# Design review: a minibinder against a ComF family protein

The target was a ComF family protein from Brochothrix thermosphacta, possibly a single domain of it. Its site was a mostly helical surface with adjoining loops, where aromatic and aliphatic side chains lay among polar and largely acidic neighbors. Nothing was measured at the bench: all structures and outcomes described here were computed predictions.

Target sequence: MKQSGLQLKIHSLYEYDETAQSFMTQFKYQEDWLLAGCFRKEVRQLLQLHKSKAVIVPIPQTERSKRFFNQTEALLNETKMSYEPILMTNSAKRQARKTRINRLTATDEFECIRTCSRTQALLFDDVCTTGATLYRAQRCLLKQGIEVIGACVLFRVRK

Starting binder, 64 residues: NRLLDRLIEAADEYADRIRDRAEARRLRREFLERVAVFLRNGGTDEDDARAIAQVLDRIVRASQ

Backbone model:
């Protein structure tokens, strides 16, 4: 999972195969967060293994659901681990500002919207396909002086 | 399949919290029957996955 000379270690619990896709479709469609309850122990263990002293930073949800439910934060809440939701998607910020400068910055996907005293971050997301979203989050945090030491995901597509 | 194994294990963990033990046994049995149908149909059928998710949701709600 390389892009532009940056490297990111991505740790996953499950392969995002056809069986996993069938269940993820149904869980998201039903809007009950069964995933948060079913996987909380495994997610907690994976995060504990890789967190070290870094702050956990969830990938913000894009406009993928008409409900705008934040599945990533729901999973983290069930782990009872501390996290910092310091990233926002540029589409959400573009709506708030409506300026030409904001449209040009939207090409970066993410913006860091809160200060963070930690210098290291561990990214968390529910599904990783190509890793492009994780790399963009890493780039955004690096601009703020925050080193991304890795990423943890529940499901990952294999190449 | 590790994902299905995890879902079965989770269903058992939640069902163990259900006070009505006869209800817990009925829900566990229904859950496993739905998993068996899903596997017989190739392990990718979305309607079968929906049925499993619905029973799991009932188990979780009953365990609260």
């Amino acid at each position: 999972m390389k892009q532009s000379g940056l490297q990111l270690k991505i740790h996953s619990l499950y392969e995002y195969d056809e069986t996993a896709q069938s269940f993820m479709t149904q869980f998201k469609y039903q809007e009950d967060w069964l995933l948060a309850g079913c996987f909380r122990k495994e997610v907690r263990q994976l995060l504990q293994l890789h967190k070290s002293k870094a702050v956990i930073v969830p990938i913000p949800q894009t406009e993928r659901s008409k409900r705008f439910f934040n599945q990533t934060e729901a999973l983290l809440n069930e782990t009872k681990m501390s996290y910092e939701p310091i990233l926002m998607t540029n589409s959400a910020k573009r709506q708030a500002r409506k300026t030409r400068i904001n449209r040009l910055t939207a090409t970066d996907e993410f913006e860091c919207i809160r200060t963070c005293s930690r210098t290291q971050a561990l990214l968390f997301d529910d599904v990783c396909t190509t890793g492009a979203t994780l790399y963009r989050a890493q780039r955004c945090l690096l601009k703020q002086g925050i080193e991304v030491i890795g990423a943890c995901v529940l499901f990952r597509v294999r190449k | 399949n590790r994902l299905l194994d995890r879902l079965i294990e989770a269903a058992d963990e939640y069902a163990d919290r259900i006070r009505d033990r006869a209800e817990a046994r009925r829900l566990r049995r229904e859950f496993l029957e739905r998993v068996a149908v899903f596997l017989r149909n190739g392990g990718t059928d979305e309607d079968d996955a929906r049925a499993i998710a619905q029973v799991l949701d009932r188990i979780v709600r009953a365990s609260q």

The binder had three helices and engaged the target mainly through helices 1 and 3. On helix 1, Leu3, Leu4 and Leu7 covered a patch that included target Phe23 and Phe39, while binder Arg2 and Arg6 hydrogen-bonded to the target's backbone. Helix 3 ran across target Ser22, Phe23, Gln26, Phe27 and Leu34.

A script chose the changes. Each candidate was built on the baseline, meaning the best design up to that point, and compared with it.

## Helix 3 beside target Ser22 and Gln26

Arg50→Gln left predicted binding essentially unaltered, and the starting design remained the baseline. The arginine, on helix 3, had both rested against target Gln26 and hydrogen-bonded to it. Glutamine kept the contact without the bond, and some helix 1 contacts rearranged. The bond apparently contributed little, as is common where water can satisfy the same polar groups.

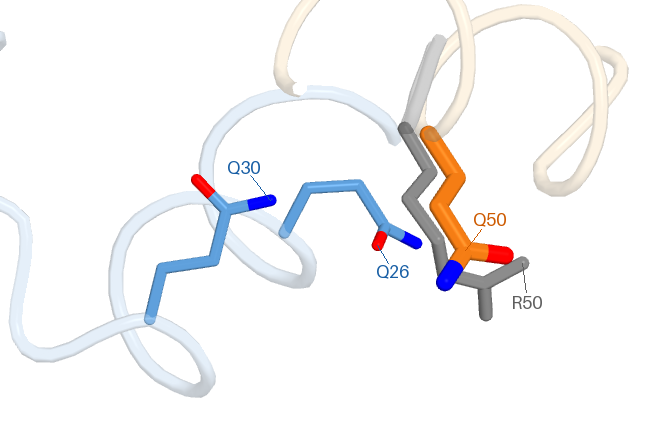
Arg50→Gln beside target Gln26 and Gln30, with the old side chain in gray, the new one in orange and target residues in blue. In every panel, a dashed line is a polar contact in that particular model; the text counts only contacts that most of the models share.

For the candidate carrying Glu46→Arg, association with the target was predicted to be more favorable than for the baseline, and the change was carried forward. The glutamate had only grazed target Ser22, Thr25 and Gln26, and arginine merely brushed Ser22. Elsewhere, binder Leu3 gained contact with target Tyr14 and binder Leu7 with target Phe27, while the binder's own Tyr14 lost its packing against target Gly37. The local contacts did not explain the gain, though removing a negative charge near an acidic site may have helped.

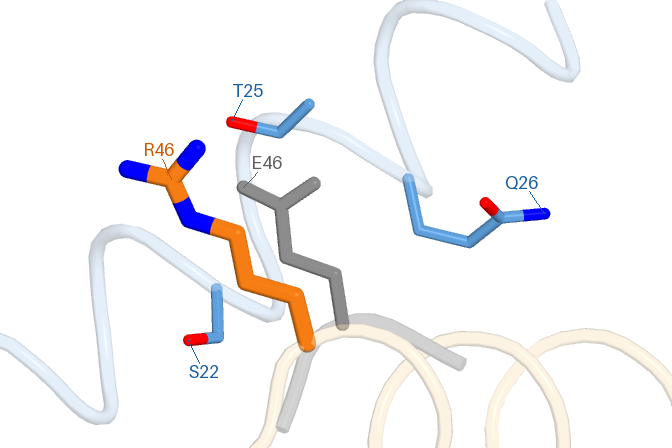
Glu46→Arg with target Ser22, Thr25 and Gln26.

## The aromatic patch and its borders

Versus the baseline, the Arg2→Glu candidate was predicted to be by far the weaker binder, and it was dropped. Near the start of helix 1, the arginine had hydrogen-bonded to the backbone of target Leu13 and leaned on target Tyr14. Glutamate kept only the tyrosine contact, and binder Leu7 and Ala53 both lost touch with target Phe27. A carboxylate cannot replace arginine as a hydrogen-bond donor, and its charge probably sat poorly near target Glu42.

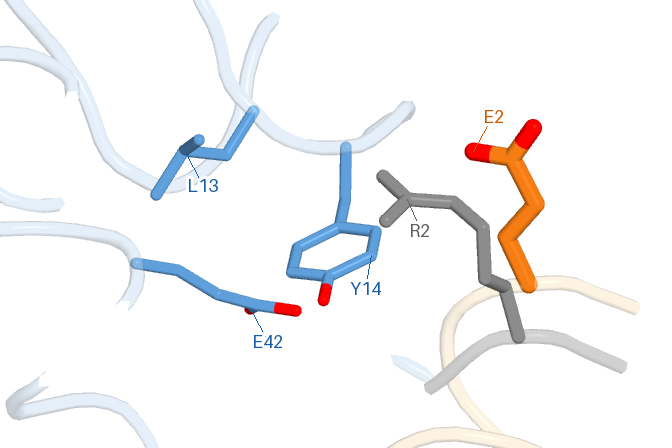
Arg2→Glu with target Leu13, Tyr14 and Glu42.

The Leu7→Val candidate's affinity was estimated to be far lower than the baseline's, so leucine stayed. From helix 1, it had reached the rings of target Phe23 and Phe27, whereas valine made no lasting contact. The salt bridge between binder Arg61 and target Asp32 also disappeared. Valine is shorter and less suited to a helix, so hydrophobicity without sufficient reach seemed inadequate here.

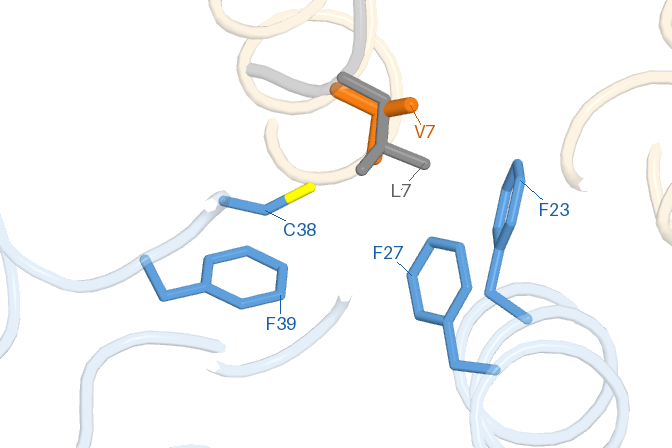
Leu7→Val with target Phe23, Phe27, Cys38 and Phe39.

The Arg61→Trp candidate was expected to bind less tightly than the baseline and was set aside. The arginine, late in helix 3, had formed the salt bridge to target Asp32, and tryptophan found no stable partner despite its size. Binder Thr44 also lost its backbone hydrogen bond to target Ser22, and binder Ala53 its contact with target Phe27. Giving up a charge pair for no new packing was a plausible cause.

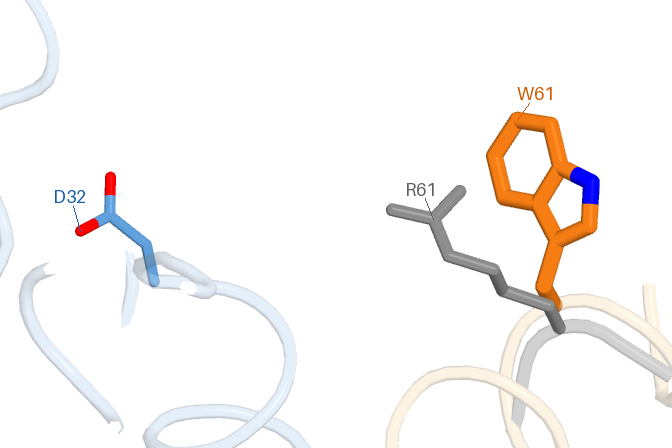
Arg61→Trp with target Asp32.

Arg46→Leu produced about the same modelled binding, so the baseline kept arginine. Where arginine had just skimmed target Ser22, leucine settled against Ser22 and Thr25 and made a backbone hydrogen bond to target Gln26. Farther along helix 3, Asp57 and Arg61 no longer interacted with target Asp32. Either these effects cancelled or extra contact at position 46 was worth little.

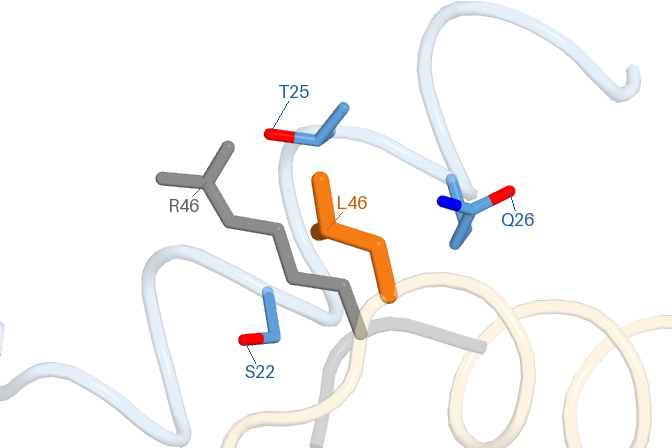
Arg46→Leu with target Ser22, Thr25 and Gln26.

With Leu7→Pro, computed association was strongly disfavored relative to the baseline, and the change was discarded. Leucine had lain against target Phe23 and Phe27, but the proline candidate could not be placed reliably on the target, leaving no new contacts to interpret. Proline lacks the backbone amide hydrogen needed within a helix, so it may have distorted helix 1 as well as removing the leucine's packing.

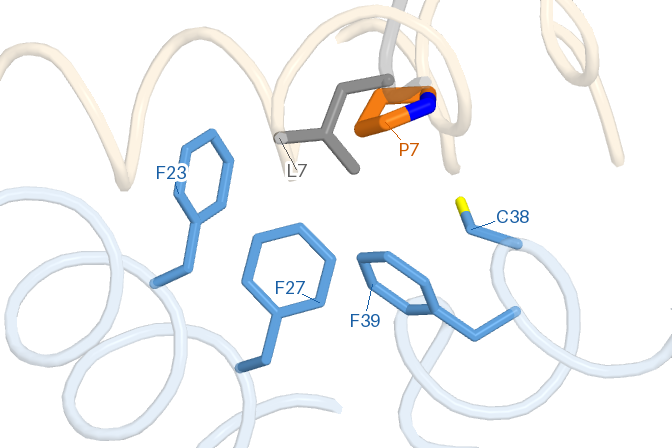
Leu7→Pro with target Phe23, Phe27, Cys38 and Phe39.

## The surface around target Leu35, and binder helix 2

Against the baseline, the Asp57→Val candidate was predicted to be the stronger binder, and it became the new baseline, Glu46→Arg/Asp57→Val. The aspartate on helix 3 had held a negative charge close to target Asp32. Valine removed that charge and nestled against target Leu35. Binder Arg46 also made firmer contact with target Ser22, although binder Arg61 lost its salt bridge. Relief of repulsion and new nonpolar contact could both have contributed, and this candidate did not separate them.

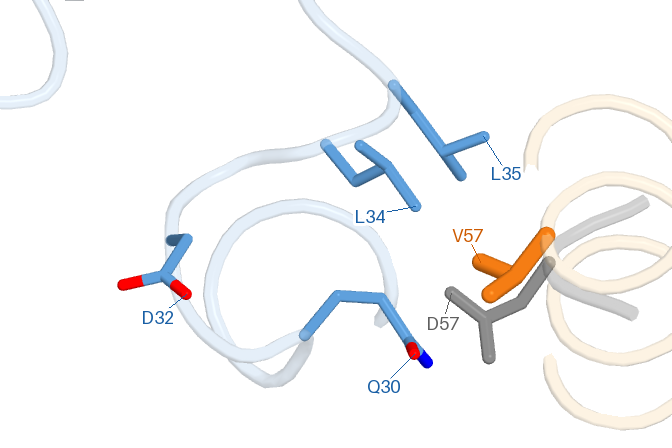
Asp57→Val with target Gln30, Asp32, Leu34 and Leu35.

The estimated affinity of the Arg34→Lys candidate was lower than that of the baseline, and the change was not kept. Position 34 lay on helix 2, where neither side chain engaged the target consistently. Binder Arg46 lost its packing against target Ser22, but the contacts offered no clear explanation for the cost of so conservative a change.

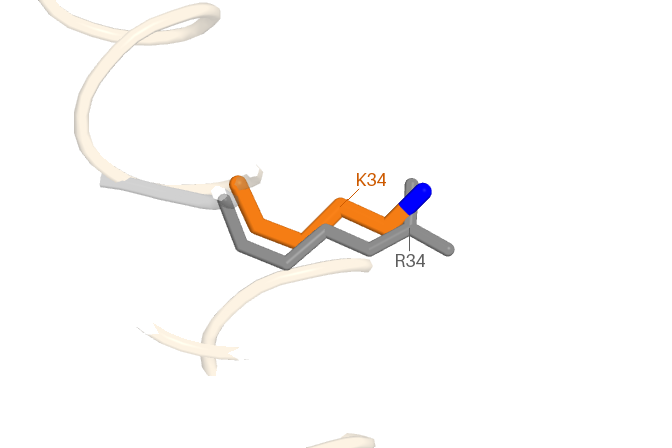
Arg34→Lys, with no target residue near enough to be drawn.

The Leu56→Tyr candidate was expected to bind much less tightly than the baseline and was rejected. Leucine on helix 3 had fitted against target Leu35, while tyrosine made only glancing contact with target Leu34, Leu35 and Cys38. Binder Val57 also came away from target Leu35, and binder Arg61 from target Leu34. The larger ring and its hydroxyl probably did not fit this nonpolar spot, loosening the neighboring stretch of helix.

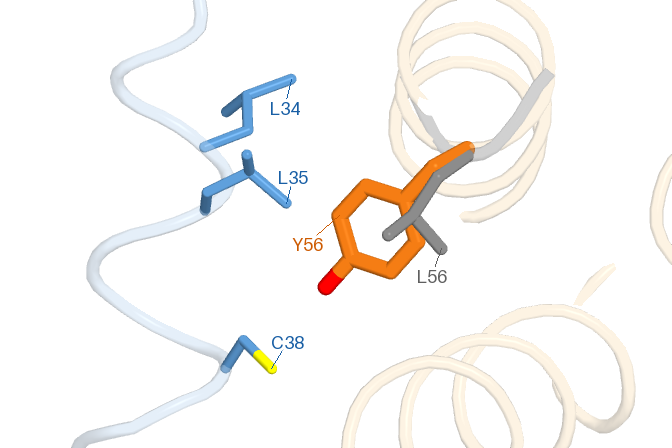
Leu56→Tyr with target Leu34, Leu35 and Cys38.

## The middle of helix 3, over target Phe23

What Ala53→Asp produced was weaker predicted binding, and the baseline stood. Alanine had touched target Gln26, whereas aspartate lay against target Phe23 and Leu35. Those contacts put a carboxylate beside nonpolar groups, where it probably shed water without gaining a compensating partner.

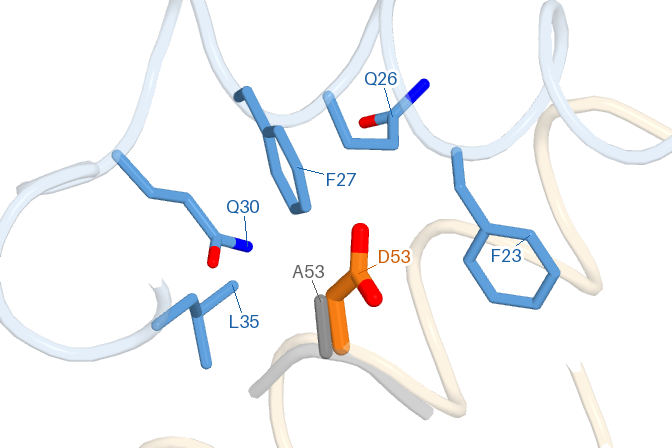
Ala53→Asp with target Phe23, Gln26, Phe27, Gln30 and Leu35.

For the candidate carrying Ala53→Ile, modelled association was favored over the baseline, and the change joined Glu46→Arg/Asp57→Val. Isoleucine retained alanine's contact with target Gln26 and added target Ser22 and Phe23, and the binder shifted on the site. Binder Leu3 now reached target Thr19, binder Leu7 met target Phe39, and binder Arg6 formed a salt bridge with target Glu42. In exchange, binder Leu4 and Phe38 left target Phe23, and Phe38 also left target Thr19. The benefit may have come from fuller nonpolar packing at position 53, from the reseating of helix 1, or from both.

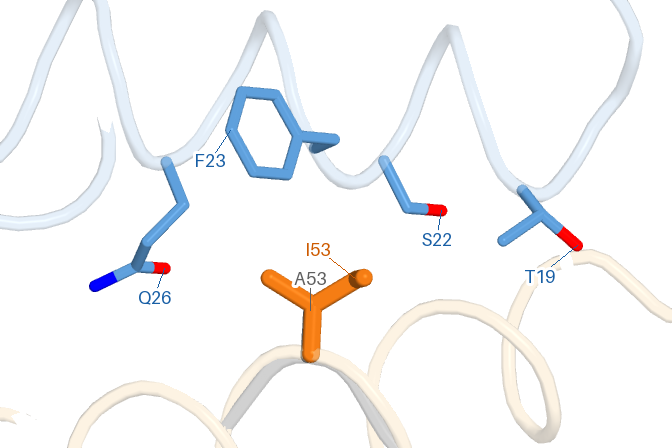
Ala53→Ile with target Thr19, Ser22, Phe23 and Gln26, the old binder laid onto the new pose.

Compared with this baseline, the Leu56→His candidate was predicted to be a much weaker binder and was not retained. Leucine now spanned target Phe23 and Leu35, but histidine hardly engaged target Leu35 and Cys38. On helix 1, Leu7 lost target Phe23 and Phe39, and binder Ala10 lost target Cys38. Together with the tyrosine result, this suggested that a flat ring bearing polar atoms could not substitute for leucine here.

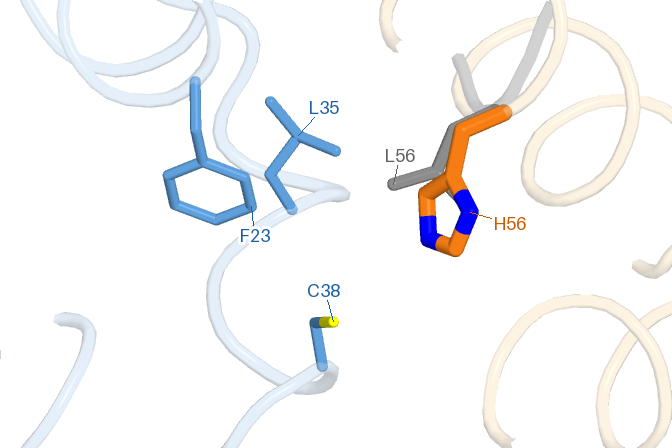
Leu56→His with target Phe23, Leu35 and Cys38.

The Ile53→Leu candidate's affinity was estimated to be far below the baseline's, so isoleucine stayed. Leucine kept target Phe23 and Gln26 but traded Ser22 for Phe27 and Gln30, and the binder moved again. Binder Leu4 and Phe38 recovered their earlier contacts, while binder Leu3, Arg6 and Leu7 lost those gained with isoleucine. Since these isomers have the same size and similar hydrophobicity, shape was the likely difference: isoleucine's branch next to the backbone may have supported a better seating of the whole binder.

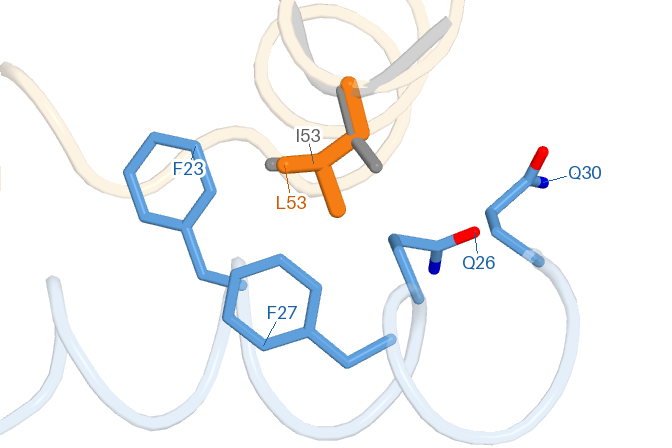
Ile53→Leu with target Phe23, Gln26, Phe27 and Gln30, the old binder laid onto the new pose.

## Around target Glu18 and Thr19

The Arg46→Pro candidate was expected to bind about as well as the baseline, which was retained. Arginine had made only faint contact with target Glu18, Gln21 and Ser22, and proline just brushed Ser22. Position 46 lay at the beginning of helix 3, where proline is generally easier to accommodate, which may explain the contrast with position 7.

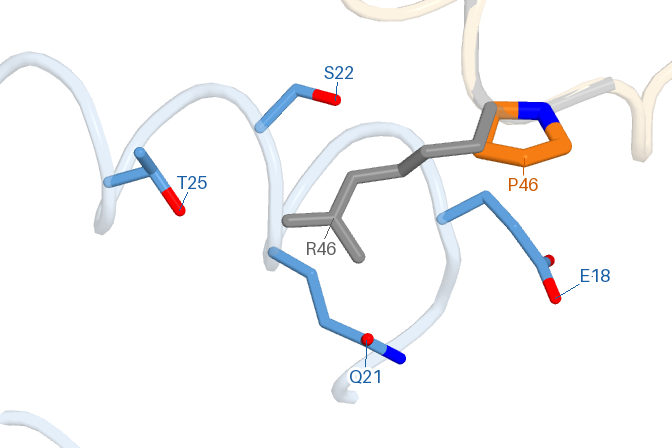
Arg46→Pro with target Glu18, Gln21, Ser22 and Thr25.

Leu3→Ile gave essentially unchanged predicted binding and was not adopted. On helix 1, isoleucine preserved leucine's contacts with target Tyr14, Thr19, Ala20, Phe39 and Phe155 and added Phe23. A hydrogen bond appeared between the backbones of binder Asn1 and target Glu15. However, binder Arg2 lost its hold on target Leu13 and Tyr14, and binder Leu7 left target Phe39. Gains and losses seemed to balance, so this pocket accepted either isomer.

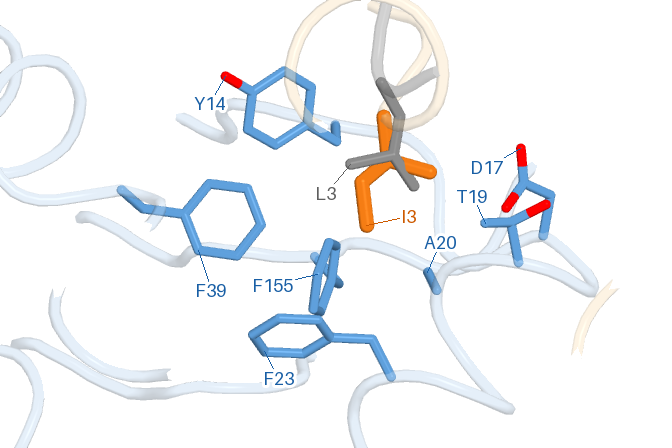
Leu3→Ile with target Tyr14, Asp17, Thr19, Ala20, Phe23, Phe39 and Phe155.

With Arg46→Met, computed association was on par with the baseline, and arginine remained. Methionine turned a marginal contact with target Glu18 into steady packing, and binder Thr44 also met that residue. Leucine, proline and methionine had each matched arginine in their respective baselines, so the earlier gain at position 46 probably owed more to losing glutamate than to acquiring arginine.

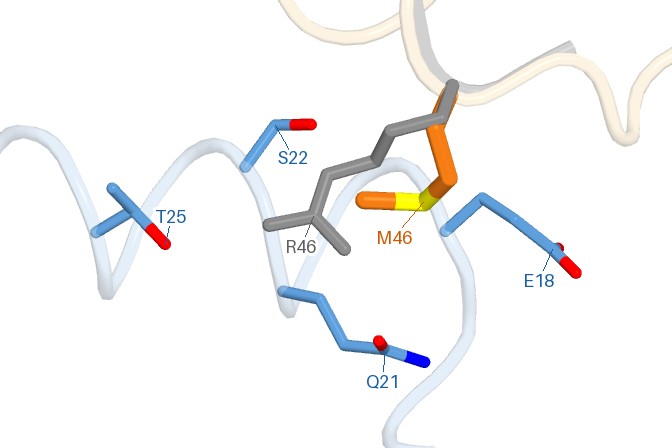
Arg46→Met with target Glu18, Gln21, Ser22 and Thr25.

## The whole interface

The best design was Glu46→Arg/Ala53→Ile/Asp57→Val, with every retained change on helix 3. It was predicted to bind far better than the starting design, and its interface was modelled with confidence.

Final sequence: NRLLDRLIEAADEYADRIRDRAEARRLRREFLERVAVFLRNGGTDRDDARAIIQVLVRIVRASQ

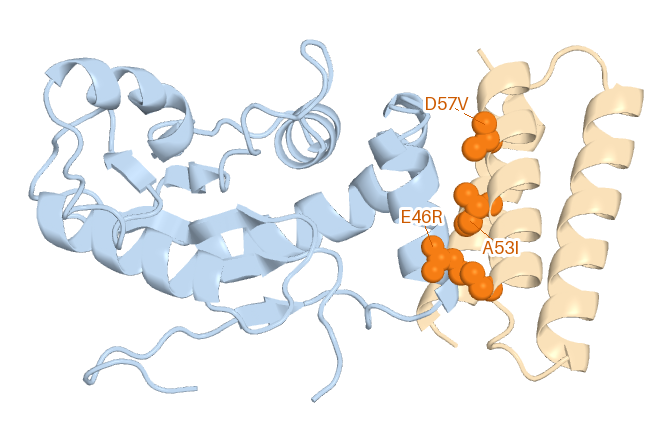
The final complex, with the target in pale blue, the binder in pale orange and the side chains of Glu46→Arg/Ala53→Ile/Asp57→Val as orange spheres.

On binder helix 1, the predictions favored leucine or isoleucine at position 3, among target Tyr14, Phe39 and Phe155, and leucine at position 7, reaching target Phe23 and Phe39. They strongly preferred arginine to glutamate at position 2. Binder Arg6, which bonded to target Glu42 and the backbone of Cys38, also looked important but was never varied. Nor were binder Glu9 and Arg17, which remained near like charges on target Glu42 and Arg40, respectively.

On helix 3, the predictions favored an aliphatic face of specific shape: isoleucine at 53 over target Phe23, leucine at 56 across target Phe23 and Leu35, and valine at 57 against Leu35. They preferred arginine to tryptophan at 61, opposite target Asp32, and arginine to lysine at 34 on helix 2, for reasons that remained unclear. Position 46 accepted every replacement tried for its glutamate. The choices they disfavored were acidic side chains at binder positions 2, 46, 53 and 57, valine or proline at 7, polar rings at 56, and leucine in place of isoleucine at 53.